A surface that mixes aromatic and methionine side chains with lysines and arginines poses a double problem: a binder must shield the nonpolar groups from water while accommodating the charges beside them. The site considered here, on a TfoX N-terminal domain-containing protein from Euryarchaeota, was of this kind, and was formed mostly by strands and loops. All structures and binding outcomes below came from prediction, not measurement.

The target sequence was: MPFYTETESQQVREKFEEIVLPWPEVTKKKMFGSPTYSARGTIFAMLVNGGIILSQLDEAQKAALLSGTDAEYFVAHGRVIKKWVLIRIQDTGEVERFIPFIEASYHRAMK

The starting design, a 63-residue minibinder, was: NRLTPKQRDDVEADMMIDLAVAGLAPSAIEPIVRKAARKYGLDGAQQAELREKAREFVRLMNR

Predicted structure:
Amino acid sequence: MPFYTETESQQVREKFEEIVLPWPEVTKKKMFGSPTYSARGTIFAMLVNGGIILSQLDEAQKAALLSGTDAEYFVAHGRVIKKWVLIRIQDTGEVERFIPFIEASYHRAMK
Amino acid sequence: NRLTPKQRDDVEADMMIDLAVAGLAPSAIEPIVRKAARKYGLDGAQQAELREKAREFVRLMNR
């Protein structure tokens, strides 16, 4: 069962891209069925059904996101993937609430 | 050796999960590709494609 489908996630993807594609050096590539977004050769975000995975947050940034929001570690096959934090998005209006964390992941990729 | 669209989606999901669970370690790529090959009956060309995609994904995630 795929982690991403346009049927379920197109609106979130379009809103996310509206925000991040104008940022310097951002490129998009679909990998293993999921849209990924890179800067300077590092993936900082990946889309799945139900939300946005941020891949470049440091430990303090992950802690802040996990303690202050519905965000959680990404779980697959009963295994917690602590490198990735999943921001849950139920509608496109929620994406803007998480811009500071999306930017934080992007800035670490730019370094 | 053609995969159905569902089988292709399943291969891709398995690859992403297994790579992530392995901590995105480059040394895990070959065992994971071989596991997928056994599970789905992948031929040599399909395995080479997955291996290169996995190398790229791991490199981009680990910088």

Binder helix 1 lay against target F3, F32 and the loop residues from A76 to W84, while helix 3 covered target M31, F32, I43, M46 and W84. Each variant was made from, and compared with, the best design so far, termed the incumbent.

In L60→I/M61→E, both edits fell in helix 3. L60 had packed on target M31, G41 and I43, sharing a backbone hydrogen bond with I43, and M61 had touched target I43 and W84. All told, the variant was predicted to bind far more weakly. It yielded no reliable pose, although placing a carboxylate against nonpolar side chains was a plausible liability.

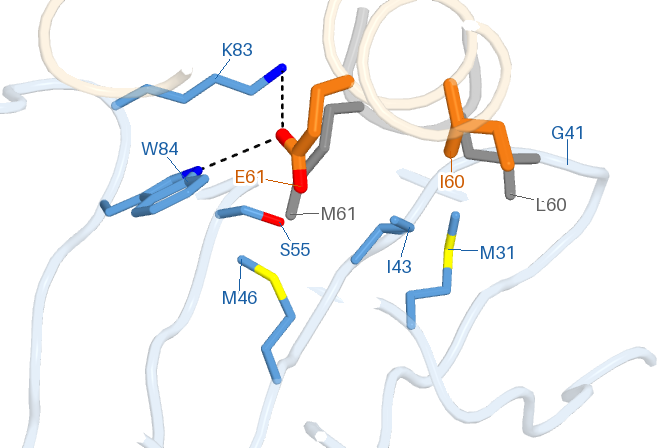
L60→I/M61→E beside target M31, I43 and W84, with old side chains in gray, new ones in orange and target residues in blue. Here and below, any dashes link polar atoms that lie close in one sampled model; the text follows the consensus of the predictions, so the two can differ.

F57→M/M61→E/N62→K altered M61 again, together with the noncontacting N62 and with F57, whose ring spanned target M31, F32, I43, M46 and W84. The predicted outcome was a large loss of binding. M57 no longer reached target I43 or M46, and E61 and K62 only grazed the surface, suggesting that the nonpolar patch had been left poorly covered.

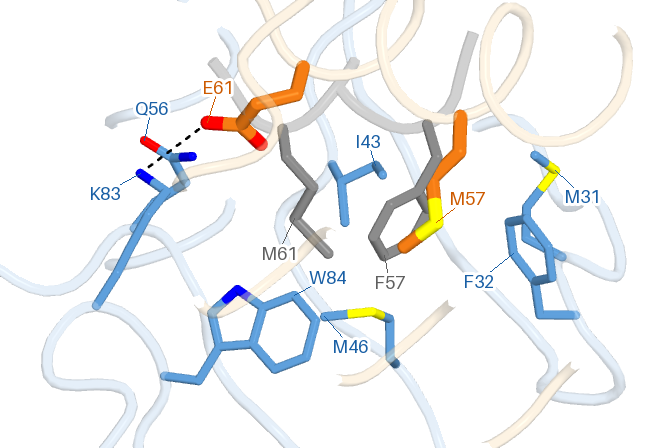
F57→M/M61→E with target M31, F32, I43, M46 and W84.

A54→V/L60→Y enlarged two helix 3 residues: A54, which brushed target F32, and L60, over target M31, G41 and I43. The expected effect on affinity was strongly detrimental. Crowding was a possible cause, but the model found no dependable arrangement in which to check it.

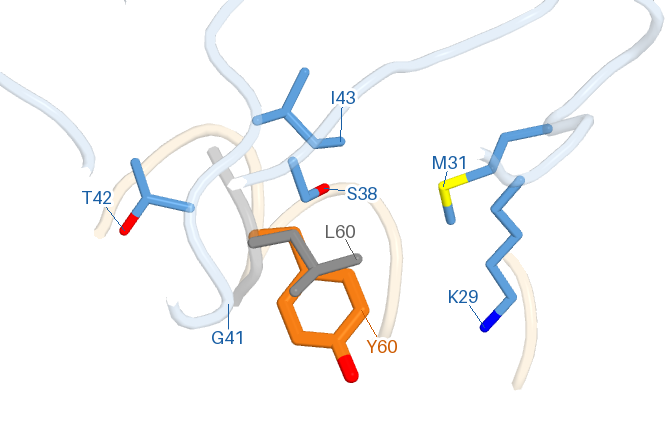
L60→Y with target K29, M31, G41 and I43.

D9→Y/M61→L replaced a helix 1 aspartate resting on target P2 and the methionine against target I43 and W84. Relative to the incumbent, the modelled interaction became much weaker. Y9 still met P2, while L61 touched target I43 and M46 but lost W84. Branched leucine may have fitted less well than the longer, more flexible methionine.

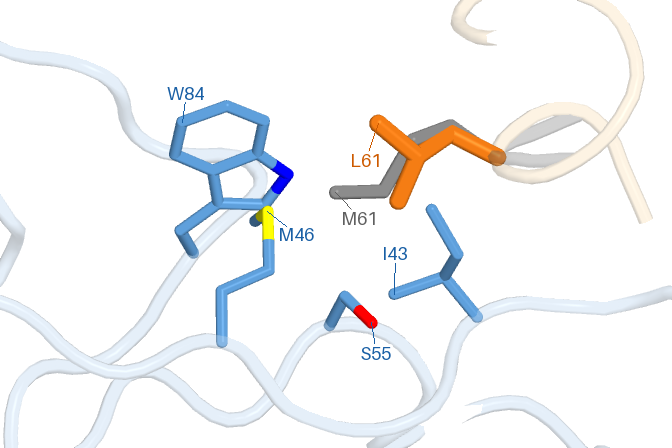
M61→L with target I43, M46 and W84.

I17→V/L60→F/R63→L changed I17, against target F3, A76 and H77; L60, against target M31, G41 and I43; and the terminal R63, hydrogen-bonded to target T42 and the backbone of R40, A109 and K111. Overall, the variant was predicted to bind much more weakly. V17 lost target H77, F60 lost M31, and L63 could not replace the arginine's hydrogen bonds. Any of these losses could have contributed.

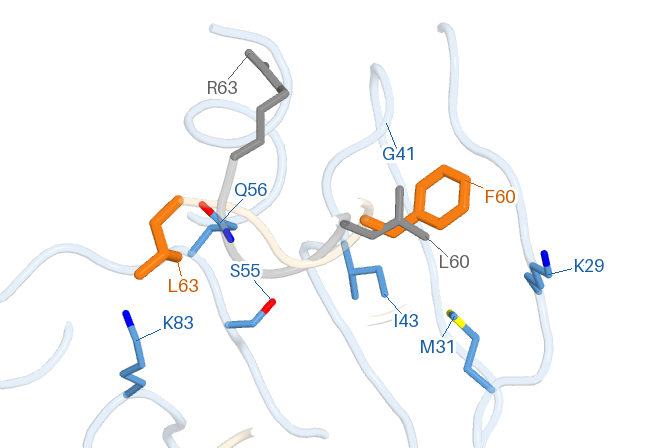
L60→F/R63→L with target M31, G41, I43, S55 and Q56.

E12→R/A20→M reversed a charge lying on target F32 and lengthened a helix 1 alanine tucked against target I81 and W84. The computed outcome was a loss of binding. R12 still lay on F32, and M20 exchanged I81 for target F74. Binder I17 parted from target A76, as though the added bulk had displaced the helix.

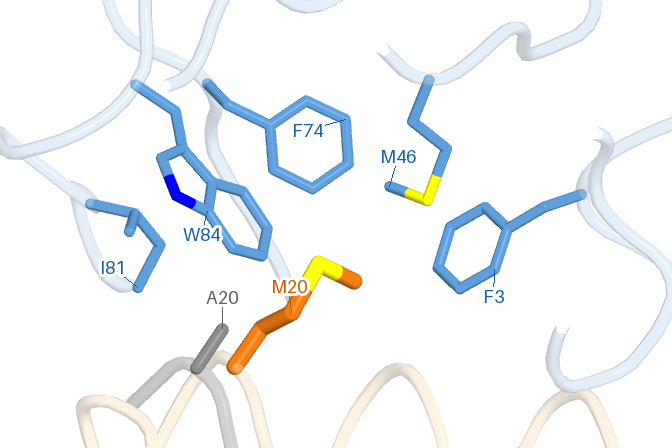
A20→M with target F74, I81 and W84.

R8→N/A28→K/L60→E combined two positions lacking steady target contact with the leucine on target M31, G41 and I43. The predicted effect on affinity was beneficial, and the variant became the incumbent. E60 retained the packing on G41 and I43 and the backbone hydrogen bond, while adding a salt bridge to target K29 and a hydrogen bond to target S38. N8 and K28 remained off the interface, so the glutamate was the likeliest cause, though it was not tested alone. Its methylenes could pack while its carboxylate engaged polar partners unavailable to leucine.

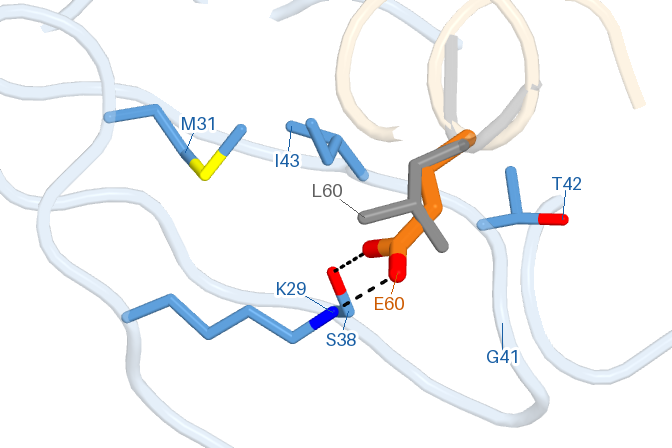
L60→E with target K29, S38, G41 and I43.

E12→D/A54→H/E56→I altered E12 and A54, both beside target F32, and the helix 3 residue E56, which paired with target K29 and packed on M31. Against the new incumbent, the interaction was predicted to be far weaker. D12 and H54 touched F32, but binder M15 and L19 lost it. I56 scarcely reached the target, and binder E60 lost its bond to target S38. Disturbed packing around F32 was one plausible explanation.

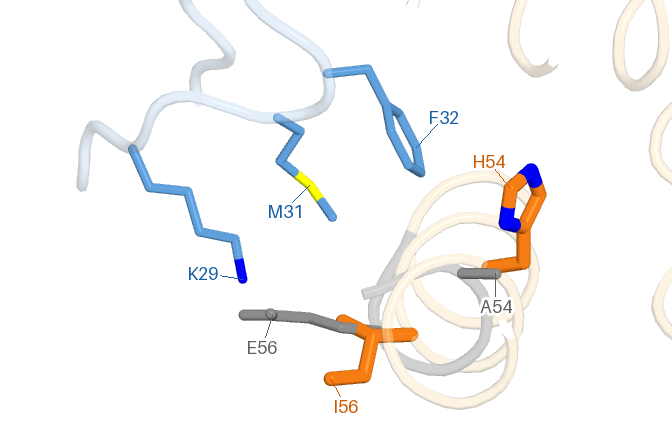
A54→H/E56→I with target K29, M31 and F32.

L24→I/K53→R made conservative exchanges at a loop leucine skimming target K83 and W84 and a helix 3 lysine on target F32. On balance, the variant was predicted to bind no differently, and it was not retained. I24 packed on W84 and R53 on F32, apparently filling much the same roles as before.

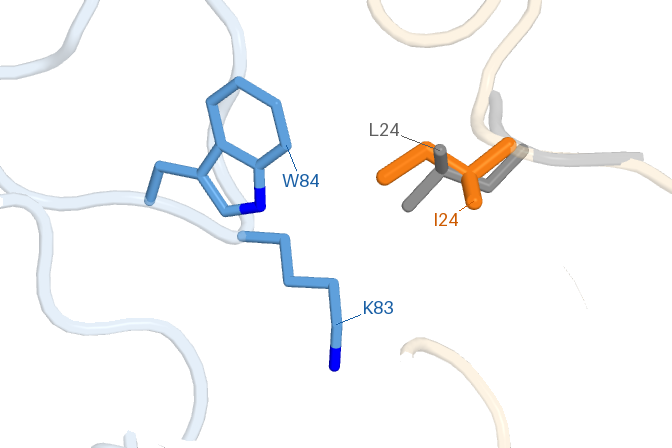
L24→I with target K83 and W84.

A20→F/R34→E revisited the alanine against target I81 and W84 and reversed a noncontacting charge in helix 2. The modelled outcome was a large loss of binding. E34 stayed off the target, while F20 reached target M46, F74, A76 and W84. However, binder D10, A13 and I17 lost contacts with target M1, F3 and A76, respectively. As with methionine, a large residue at position 20 seemed to make new contacts at the expense of the rest of helix 1.

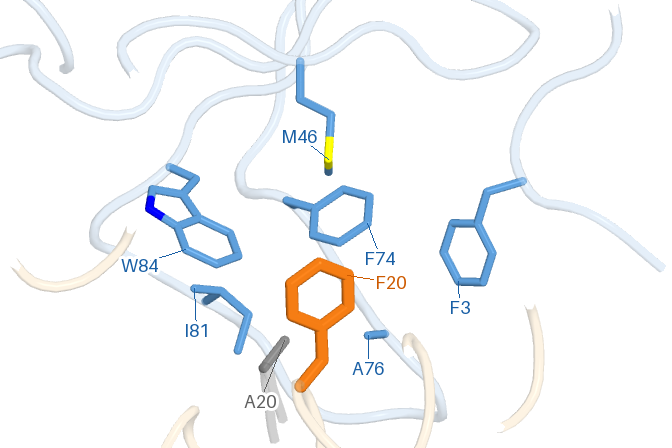
A20→F with target M46, F74, A76, I81 and W84.

K6→Y/E12→Y placed tyrosines in helix 1, at a position without steady contact and at the glutamate on target F32. The expected effect on affinity was detrimental. Y6 found no partner and Y12 still packed on F32, so the contacts did not explain the decline.

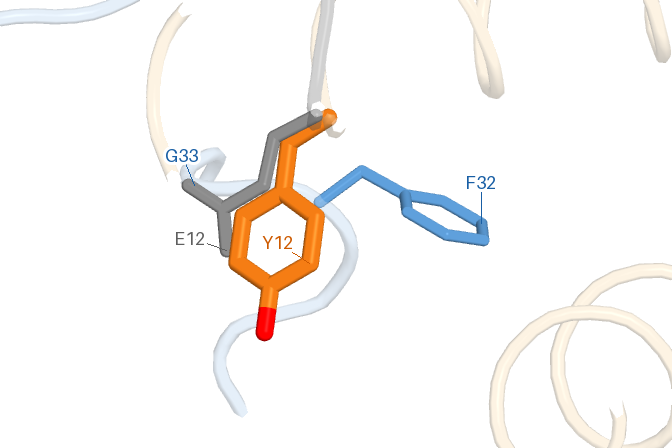
E12→Y with target F32 and G33.

M16→I/E56→I replaced the helix 1 methionine on target F3, F32 and M46 and the glutamate on target K29 and M31. Relative to the incumbent, the predicted interaction became stronger, and both edits were carried forward. I16 kept F3 and F32 and exchanged M46 for target W84, while I56 packed on M31 without the salt bridge. Isoleucine may have suited the aromatic cluster, and binder E60 already offered K29 a counter-charge. Credit could not be divided, but E56→I alone now seemed unlikely to explain the decline with E12→D/A54→H/E56→I.

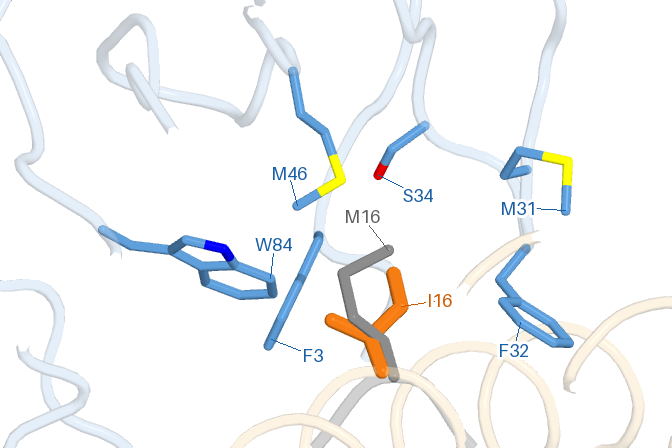
M16→I with target F3, F32, M46 and W84.

E12→F/M61→L changed the glutamate on target F32 and the methionine that now packed on target I43, M46 and W84, its backbone hydrogen-bonded to target Q56 and K83. All told, the variant was predicted to bind more weakly. F12 kept F32, but L61 lost M46 and those hydrogen bonds. Leucine again appeared to cover the patch incompletely, although the edit at position 12 may have shared the cost.

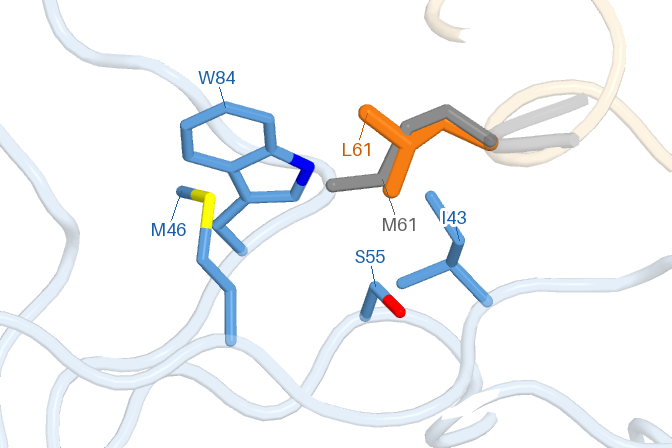
M61→L with target I43, M46 and W84.

I56→L/F57→V altered neighbours in helix 3, the former on target M31 and the latter on target M31, F32, M46 and W84. The computed outcome was a severe loss of binding. No trustworthy pose emerged. Valine is much smaller than phenylalanine and less favorable in a helix, so removal of the central ring was the more likely cause.

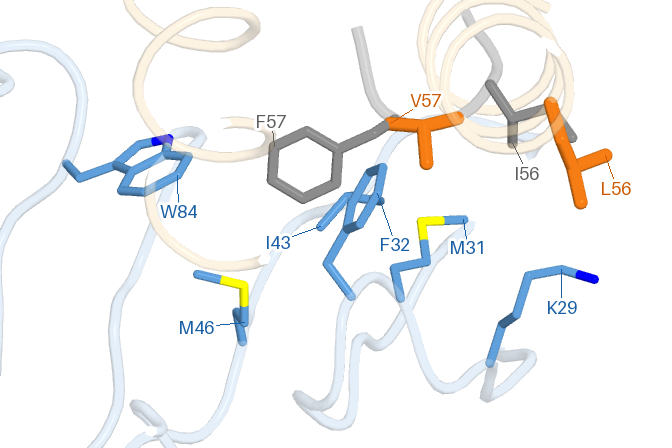
I56→L/F57→V with target M31, F32, M46 and W84.

K6→R/D9→G/D10→A edited the start of helix 1, where K6 made no steady contact, D9 touched target P2 and D10 hydrogen-bonded to the backbone of target M1. No real effect on affinity was expected from the model, and the incumbent stood. R6 and A10 had no steady partner and G9 hardly touched P2, suggesting that contacts with the tip of the target chain contributed little.

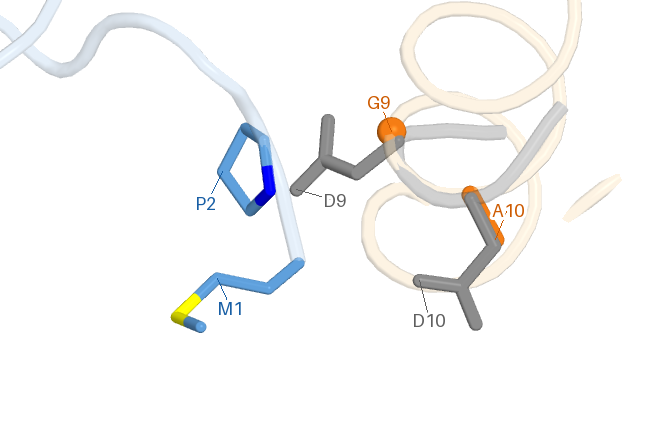
D9→G/D10→A with target M1 and P2.

E12→A/I17→H/V21→L changed helix 1 residues lying, respectively, on target F32, on F3, A76 and H77, and on R79. Compared with the incumbent, the modelled interaction was far weaker. Each kept its partners, H17 added a hydrogen bond to target H77, and L21 also reached that histidine. Binder M61 lost its backbone bond to target Q56, but the contacts offered little reason for so large a decline.

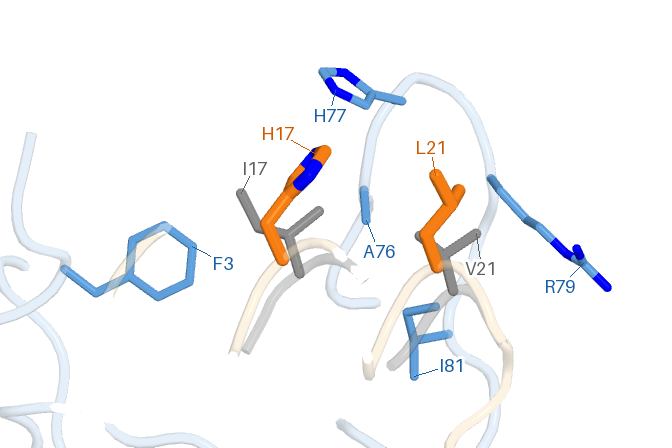
I17→H/V21→L with target F3, A76, H77 and R79.

D9→G/I17→A shortened the residue on target P2 and the one on target F3, A76 and H77. Taken together, the edits were predicted to strengthen binding, and this variant became the incumbent. G9 only skimmed the target, and A17 kept F3 and H77. Binder I16 gained target M46, binder D18 hydrogen-bonded to H77, and the backbone of binder G23 bonded to target K83, although binder L24 and M61 lost contacts with that lysine. Since D9→G had appeared in a neutral variant, the alanine was the likelier contributor, perhaps by letting the helix settle closer.

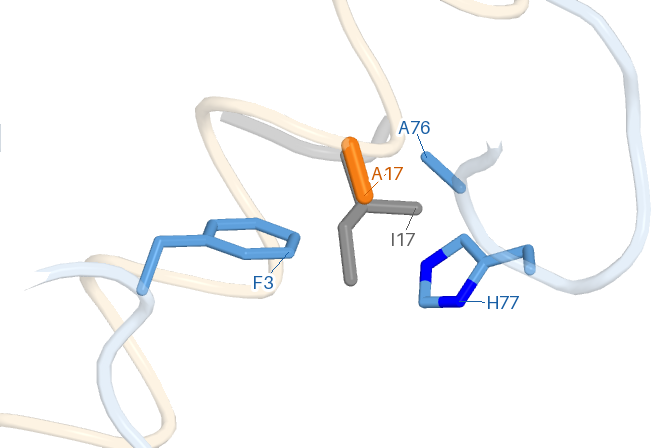
I17→A with target F3, A76 and H77.

A13→D/I56→N introduced polar groups at the helix 1 alanine on target F3 and the isoleucine on target M31. The predicted outcome was a loss of binding. D13 added packing on target P2 and a hydrogen bond to the F3 backbone, but N56 nearly lost M31, and binder I16 left target M46. The new bond probably did not repay the lost packing and the cost of desolvating a carboxylate.

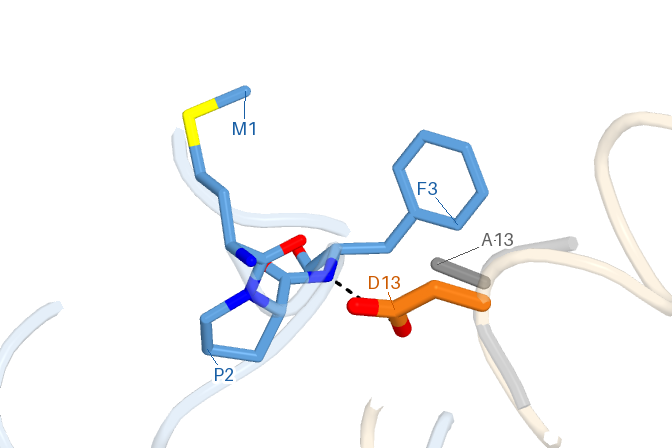
A13→D with target M1, P2 and F3.

M15→A/M61→L replaced a helix 1 methionine on target F32 and the methionine on target I43, M46 and W84. The expected effect on affinity was strongly detrimental. A15 no longer reached the target, L61 lost M46 and the backbone bond to target Q56, and binder I16 also left M46. Both edits thinned the nonpolar cover, and their costs may have added.

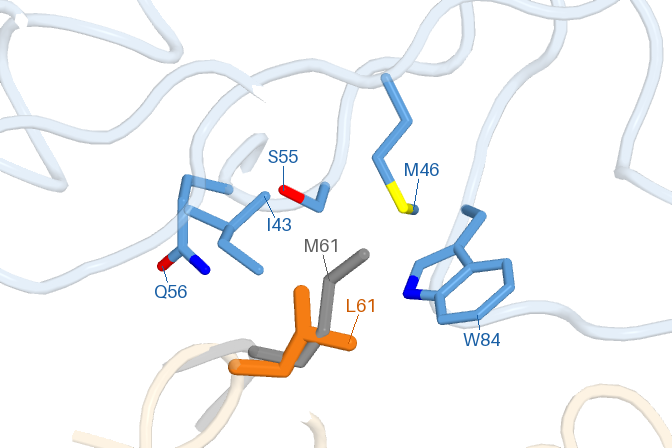
M61→L with target I43, M46, Q56 and W84.

The best design overall therefore carried R8→N/D9→G/M16→I/I17→A/A28→K/E56→I/L60→E. It had a confidently modelled interface and was predicted to bind far more strongly than the starting design.

Its sequence was: NRLTPKQNGDVEADMIADLAVAGLAPSKIEPIVRKAARKYGLDGAQQAELREKARIFVREMNR

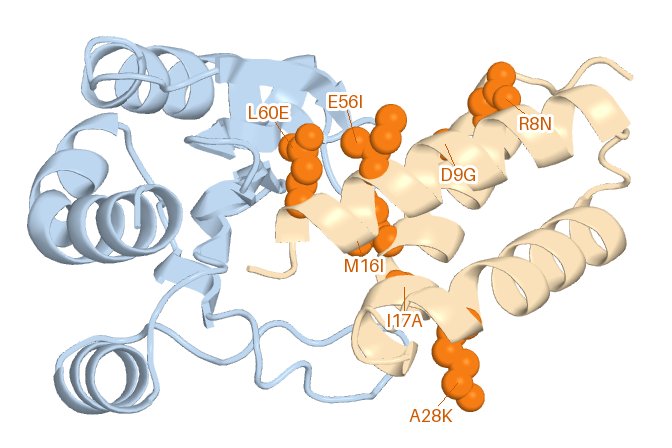
The final complex, with the target in pale blue, the binder in pale orange and side chains differing from the start as orange spheres.

Because edits always came in combination, the preferences of individual positions remained inferences. The predictions favored continuous nonpolar cover over target F3, M31, F32, I43, M46 and W84. In the binder, this came from an aromatic ring at position 57, flexible methionine at 61 and isoleucines at 16 and 56, with M15 and L19 against target F32. Every variant that replaced F57 or M61 fared worse, even when the replacement was hydrophobic.

Along binder helix 1, the predictions favored small side chains at positions 13, 17 and 20, where alanines faced target F3, H77, I81 and W84. At binder position 60 they favored glutamate, within reach of target K29 and S38, over the hydrophobic and aromatic residues tried. Binder E12 was also best retained, for reasons the contacts did not reveal, whereas positions 9, 10, 24 and 53 appeared tolerant of some change. The changes to avoid were bulk at binder position 20, loss of the ring at 57 and charge at 61. Throughout, an added contact was predicted to help only when the surrounding packing was largely preserved.